The target is the ribosome assembly RNA-binding protein YhbY from Oligoflexus.

Target sequence: MKKLTSRQIKYLRGQAHHLNPVVIVGQYGVTEAVLREVETTLNFHELIKVQIRCDDQMEMRDMMDRLTDGVKATLVQVIGHKAVLYRPSAEKKIRIPV

Starting binder: MSIEELEDRAAELAEEYADRYDVDVYFAISFPGGDPSSGEVEVVLLRITEDNKLRELSSRRAPIEEALEVAREFIEAYARSQ

Structure prediction before any mutation:
Amino acid sequence: MKKLTSRQIKYLRGQAHHLNPVVIVGQYGVTEAVLREVETTLNFHELIKVQIRCDDQMEMRDMMDRLTDGVKATLVQVIGHKAVLYRPSAEKKIRIPV
Amino acid sequence: MSIEELEDRAAELAEEYADRYDVDVYFAISFPGGDPSSGEVEVVLLRITEDNKLRELSSRRAPIEEALEVAREFIEAYARSQ
Repeated sequence: MKKLTSRQIKYLRGQAHHLNPVVIVGQYGVTEAVLREVETTLNFHELIKVQIRCDDQMEMRDMMDRLTDGVKATLVQVIGHKAVLYRPSAEKKIRIPV
Repeated sequence: MSIEELEDRAAELAEEYADRYDVDVYFAISFPGGDPSSGEVEVVLLRITEDNKLRELSSRRAPIEEALEVAREFIEAYARSQ
């Protein structure tokens, strides 16, 4: 697994600043259906924002960890109940700096 | 001020410290027990570990109007410790 540098993380945060959540994880949590949706969305966009609708912070953090592990993405940023995920596709659609 | 607004303002603070001090931390702000009527929030400072997990660094329950002051206190203290 290739680790991103601090400069690369900062770049991705800037790119994510104005993104709207494209996936919402609801009351049923991180299901297989949610994982498939996030996987597909990452393949198309490489950098996405996912919202977790959960009032309990510990449960929310567990969901973020399960989601990140399940789709093998980098957790770039957390904004309250939103997680910014990055996973490069074979096409390398987002060009990150060195 | 709504909790979403507080989280956005705290995220701006975290970005400032990431840019100026190379400190990569994040905030979560929520109502204790999910109860918005208490007038308080829990402010949590988090970091992402090398194995891609969230870890709590600090937390405090505070009146909602003090939430951003608590956030600043947390991130300043963490930055000095690095």

All structures and binding effects described here were predicted by computation, not measured.

## Mutant 1: D19M

D19M, in the binder's first helix, left predicted binding about where it was. The aspartate had only grazed the target's K10, and the methionine found no lasting partner, so there seems to have been little to lose or gain. The starting design remained the reference, the best design so far and the basis for the next mutant.

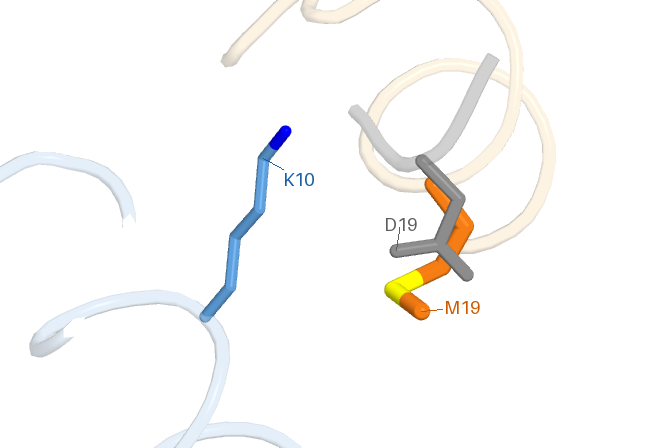
D19M beside the target's K10, with the old side chain in gray, the new one in orange and target residues in blue. Each close-up shows one of several predicted models, with close polar atoms joined by dashes; the text goes by what most predictions agree on, which may be fewer bonds.

## Mutant 2: L54D

L54D, in the binder's third strand, was predicted to weaken binding severely. The leucine had nestled against the target's R61, M64, L75 and V78, while its backbone hydrogen-bonded to D65. With aspartate there, the binder could not be placed reliably on the target. A short, charged side chain probably gave up too much hydration on this largely greasy patch without filling it.

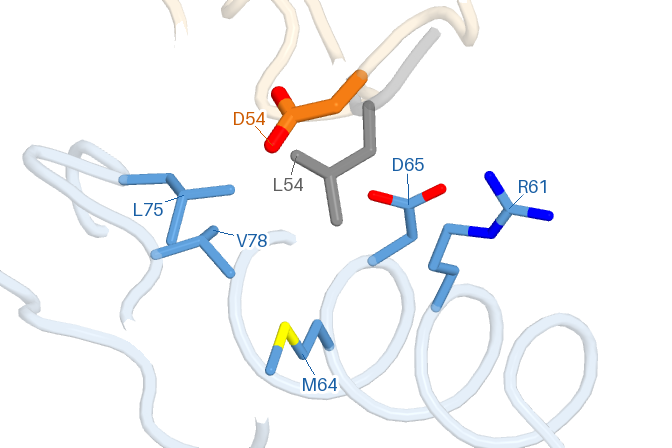
L54D laid onto the reference's pose, with target residues R61, M64, D65, L75 and V78.

## Mutant 3: L45M

With L45M, in the second strand, the modelled interaction got much stronger. Neither leucine nor methionine kept up a contact with the target. Elsewhere, the backbone of binder F27 gained a hydrogen bond to the backbone of target G80, and that of binder A28 gained one to target Q57. Binder Y26 lost its bond to the backbone of target V76.

The methionine may have altered how the binder's sheet sat against the target, though no direct contact explains the gain. This mutant became the reference.

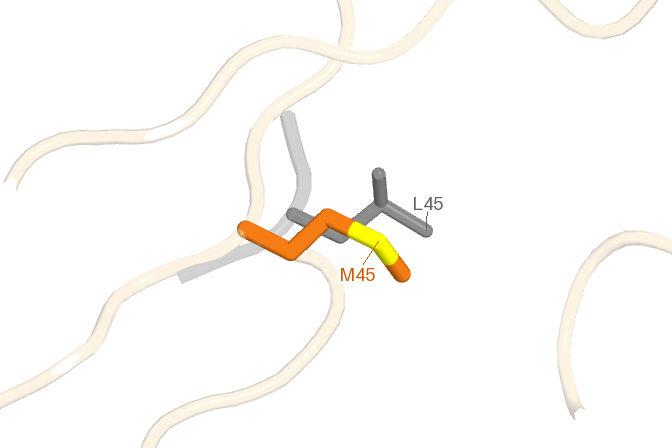
L45M, with no target residue near enough to be drawn.

## Mutant 4: E7R

E7R, in the first helix, came out far behind in the prediction. The glutamate had rested on the target's G80 and hydrogen-bonded to H81, whereas arginine merely leaned on H81. Other contacts went too: the salt bridge from binder E4 to target K82, the backbone bond from binder F27 to target G80, and the packing of binder L54 against target V78. A long, positive side chain may have been a poor neighbor for K82.

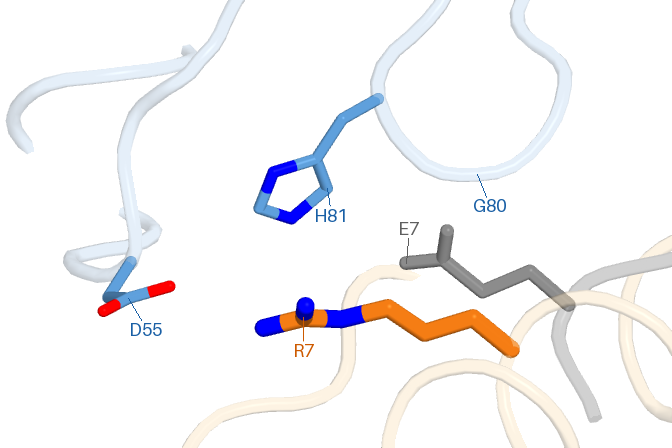
E7R with the target's D55, G80 and H81.

## Mutant 5: K53V

K53V, in the third strand, was predicted to destabilize the complex substantially. The lysine had lain against the target's D65 and formed a salt bridge with D69. Valine only brushed D65, and apparently lacked both the reach and the charge for this acidic stretch of helix. A backbone hydrogen bond gained between binder E42 and target Q57 did not make up the difference.

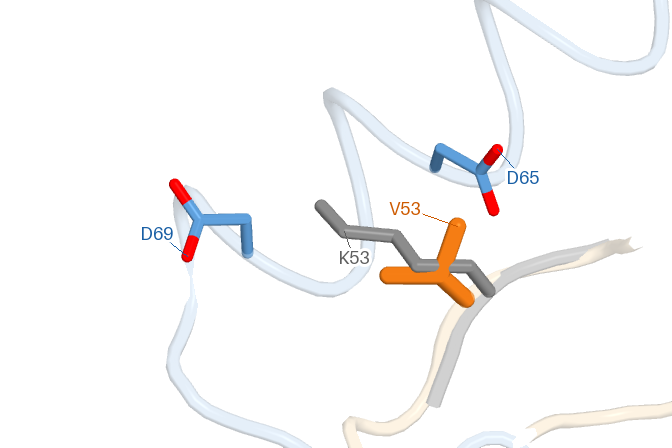
K53V next to the target's D65 and D69.

## Mutant 6: F27L

The modelled interaction got weaker with F27L, in the first strand. Both residues made the same backbone-to-backbone hydrogen bond with the target's G80, so the contacts do not account for the result. The aromatic ring may have helped support the binder's own fold.

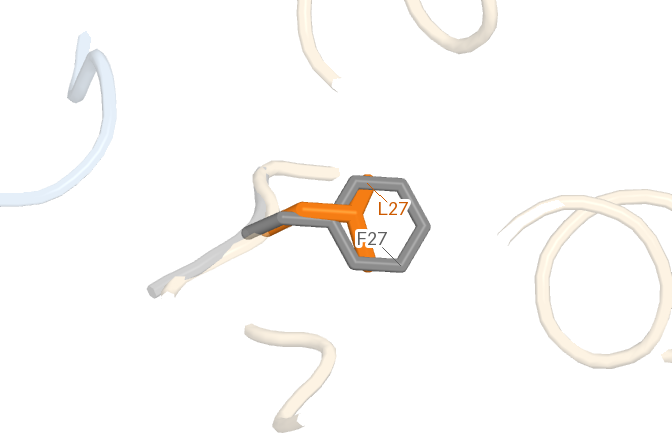
F27L, shown without target residues because none lies close enough.

## Mutant 7: I48V

I48V, in the second strand, was predicted to weaken binding sharply. The isoleucine had packed against the target's L75, and the valine mutant yielded no trustworthy arrangement of the complex. Valine is also hydrophobic and branched but is one carbon smaller, which suggests that this contact depended on a close fit.

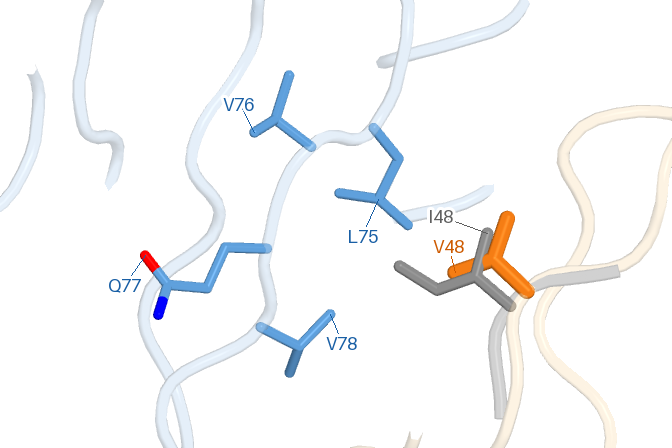
I48V with target residues L75, V76, Q77 and V78.

## Mutant 8: K53D

K53D fell far behind the reference in the prediction. The lysine's salt bridge to the target's D69 disappeared, and the aspartate put a negative charge close to the target's D65. Repulsion probably contributed, but neutral valine had also fared badly, so the simplest shared explanation is the loss of a long, positive side chain.

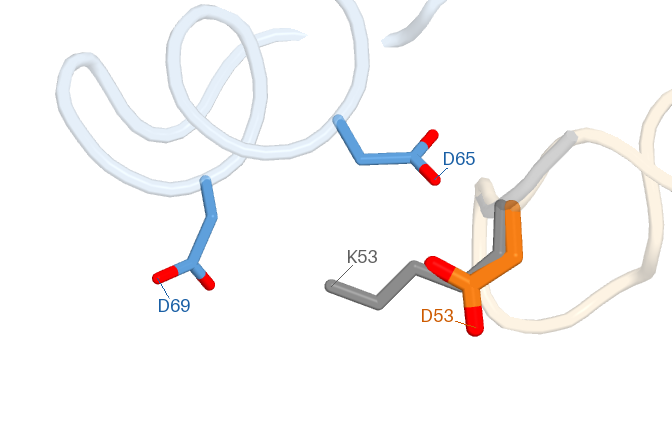
K53D facing the target's D65 and D69.

## Mutant 9: Y26Q

Y26Q, in the first strand, was predicted to strengthen binding greatly. The tyrosine had hydrogen-bonded to the target's R13 and spread across R13, Q77 and V78. Of these, glutamine kept only the packing against V78, and it added a hydrogen bond to that residue's backbone.

An amide is a good partner for the exposed backbone of a strand, and such an anchor may have been worth more than a bond to a flexible arginine. The mutant, carrying both L45M and Y26Q, became the reference.

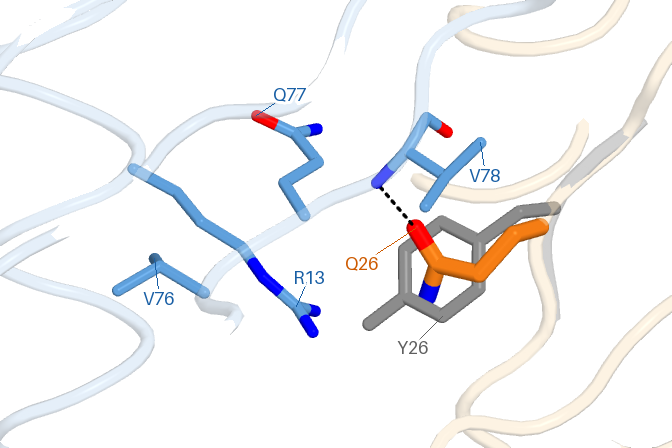
Y26Q among the target's R13, V76, Q77 and V78.

## Mutant 10: D24N

D24N, in a binder loop, came out behind in the prediction. The aspartate had formed a salt bridge with the target's R13, which the asparagine hardly touched. Because the two side chains are nearly the same size and shape, the missing charge was the likely cause.

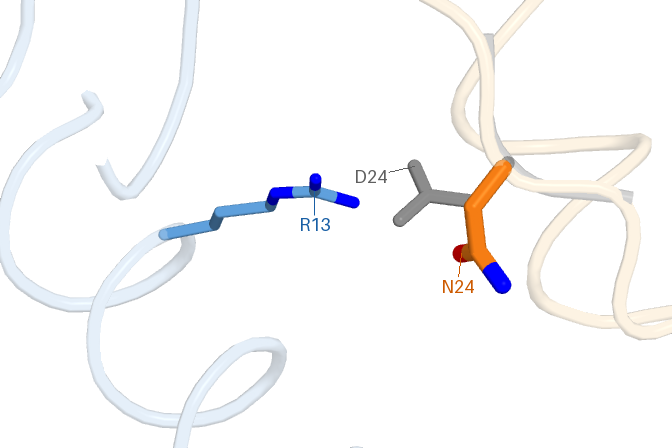
D24N beside the target's R13.

## Mutant 11: E7L

With E7L, the modelled interaction became much weaker. Leucine still sat against the target's G80 but could not reproduce the glutamate's hydrogen bond to H81. Binder E4 lost its salt bridge to target K82, and binder A11 and A28 came away from target I79 and G80, respectively. A new salt bridge from binder E50 to target K3 did not compensate. As with arginine, the change seemed to unsettle the surrounding contacts.

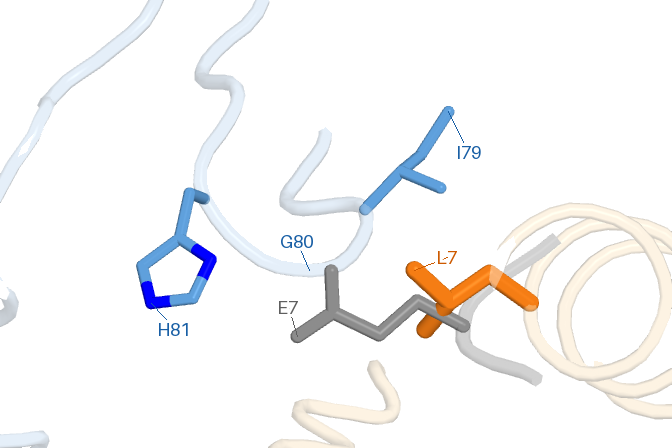
E7L with target residues I79, G80 and H81.

## Mutant 12: A11F

A11F, in the first helix, was predicted to destabilize the complex markedly. Alanine had touched only the target's I79, while phenylalanine reached H17 and Q77 as well, and the salt bridge from binder E4 to target K82 was lost. The ring may have wedged the helix out of position, a reminder that touching more of a target need not mean fitting it better.

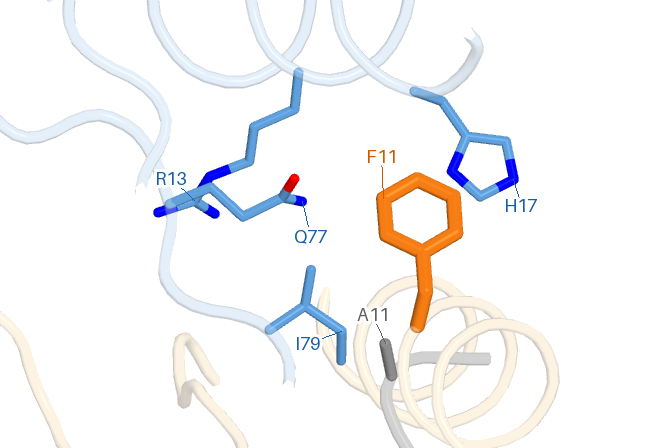
A11F with the target's R13, H17, Q77 and I79.

## Mutant 13: L54K

The prediction put L54K far behind the reference. Leucine had filled the patch formed by the target's R61, M64, L75 and V78, and with lysine no dependable binding mode emerged. Both a negative and a positive residue had now failed here, pointing to a need for hydrophobic packing.

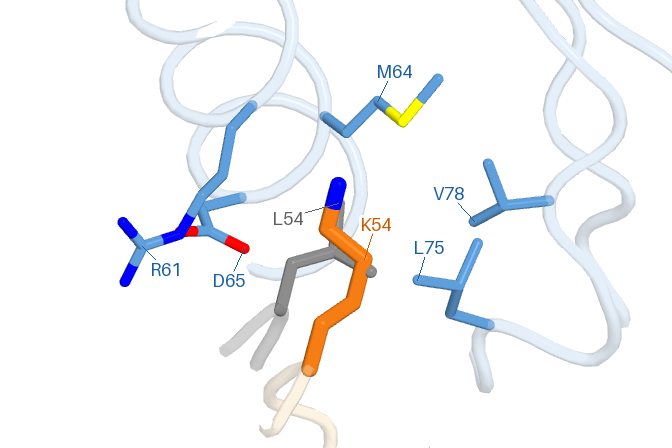
L54K with target residues R61, M64, D65, L75 and V78.

## Mutant 14: I48L

I48L made the modelled interaction far weaker. In this reference, isoleucine touched the target's L75 and Q77, and leucine kept only L75. Binder A11 lost contact with target I79, and the backbone of binder L54 lost its hydrogen bond to target D65, although binder E50 gained packing and a salt bridge with target K3. Leucine and isoleucine are isomers, so, taken with the valine result, this suggests that both size and branching mattered.

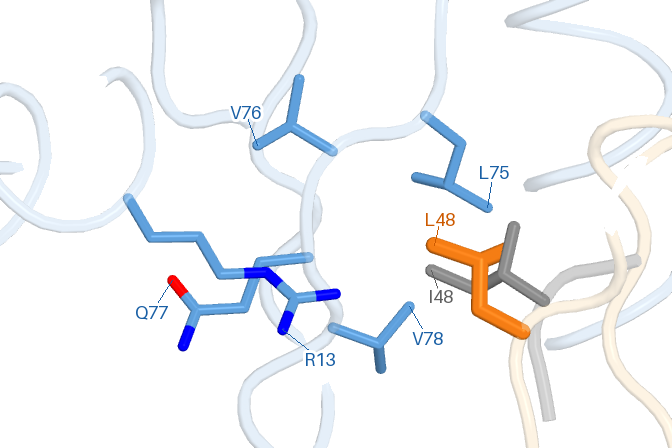
I48L with the target's R13, L75, V76, Q77 and V78.

## Mutant 15: S30I

S30I, in the first strand, was predicted to stabilize the complex. Serine had touched and hydrogen-bonded to the target's Q57. Isoleucine gave up that bond but lay against C54, D56, Q57 and M60, and the broader packing plausibly outweighed the loss.

Nearby, binder I29 gained a backbone-to-backbone hydrogen bond with target G80, and binder E7 gained a bond to the backbone of target H81 and a salt bridge to K82. Binder E4 lost its own bridge to K82, while binder A11 and A28 lost their packing on target I79 and G80. This mutant became the reference.

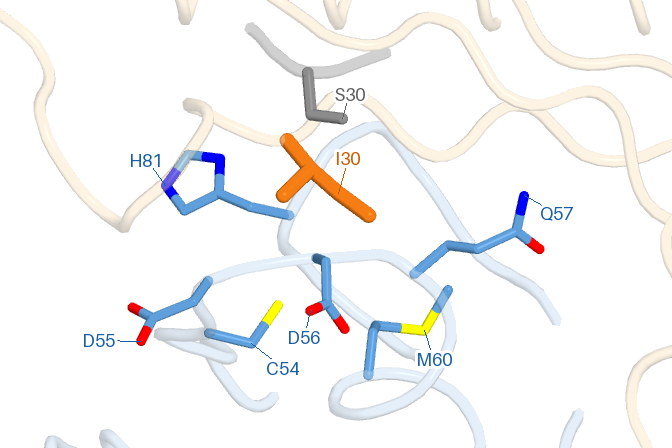
S30I with target residues C54, D55, D56, Q57, M60 and H81.

## Mutant 16: E7M

E7M came out about level in the prediction. The glutamate had packed along the target's I79, G80 and H81, with hydrogen bonds to H81 and a salt bridge to K82. Methionine dropped the polar bonds but packed along the whole stretch from I79 to K82, while binder E4 and E50 formed salt bridges with target K82 and K3, respectively.

A negative charge at position 7 was therefore not essential, at least with S30I present. Flexible methionine may have fitted where arginine and leucine had not, with E4 taking over the pairing with K82. The reference stayed as it was.

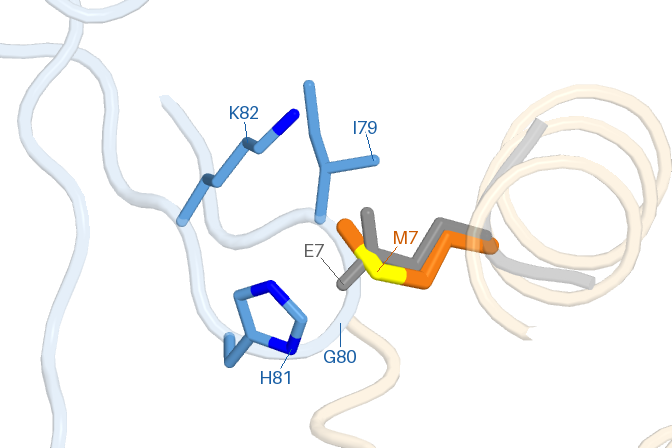
E7M alongside the target's I79, G80, H81 and K82.

## What YhbY wants from a binder

The best design carried L45M, Y26Q and S30I, and came out far ahead of the start in the prediction, with a confidently modelled interface.

Final binder: MSIEELEDRAAELAEEYADRYDVDVQFAIIFPGGDPSSGEVEVVMLRITEDNKLRELSSRRAPIEEALEVAREFIEAYARSQ

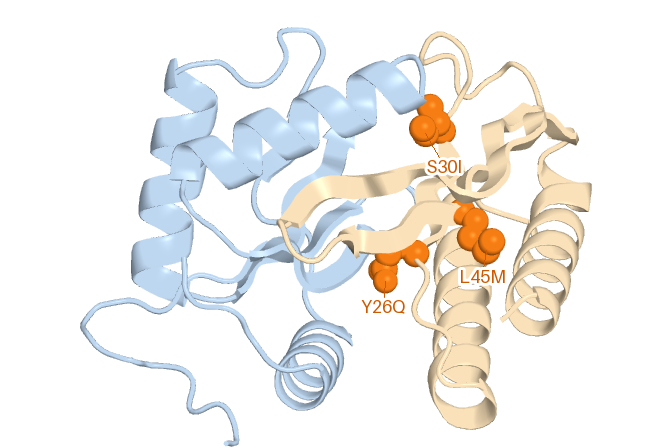
The whole final complex, with the target in pale blue, the binder in pale orange and the side chains changed by L45M, Y26Q and S30I as orange spheres.

The predictions favor a closely fitted hydrophobic center: leucine at binder position 54 against the target's M60, R61, M64, L75 and V78, and isoleucine at 48 against L75. Isoleucine at 30 extends the packing around the target's Q57 and M60. They also favor hydrogen bonds to the target's backbone, from binder Q26 to V78 and from the binder's first strand to G80. Methionine at 45 and phenylalanine at 27 are preferred too, probably for indirect reasons.

Around that center, the predictions favor complementary charges, with binder D24 facing target R13 and binder K53 facing target D69. Binder position 7 suits glutamate or, in the final background, methionine, and in both cases an acidic binder residue stays paired with target K82.

The changes to avoid, by these predictions, are a charge at binder position 54, even conservative swaps at 48, loss of the charges at 24 and 53, arginine or leucine at 7, and a bulky ring at 11.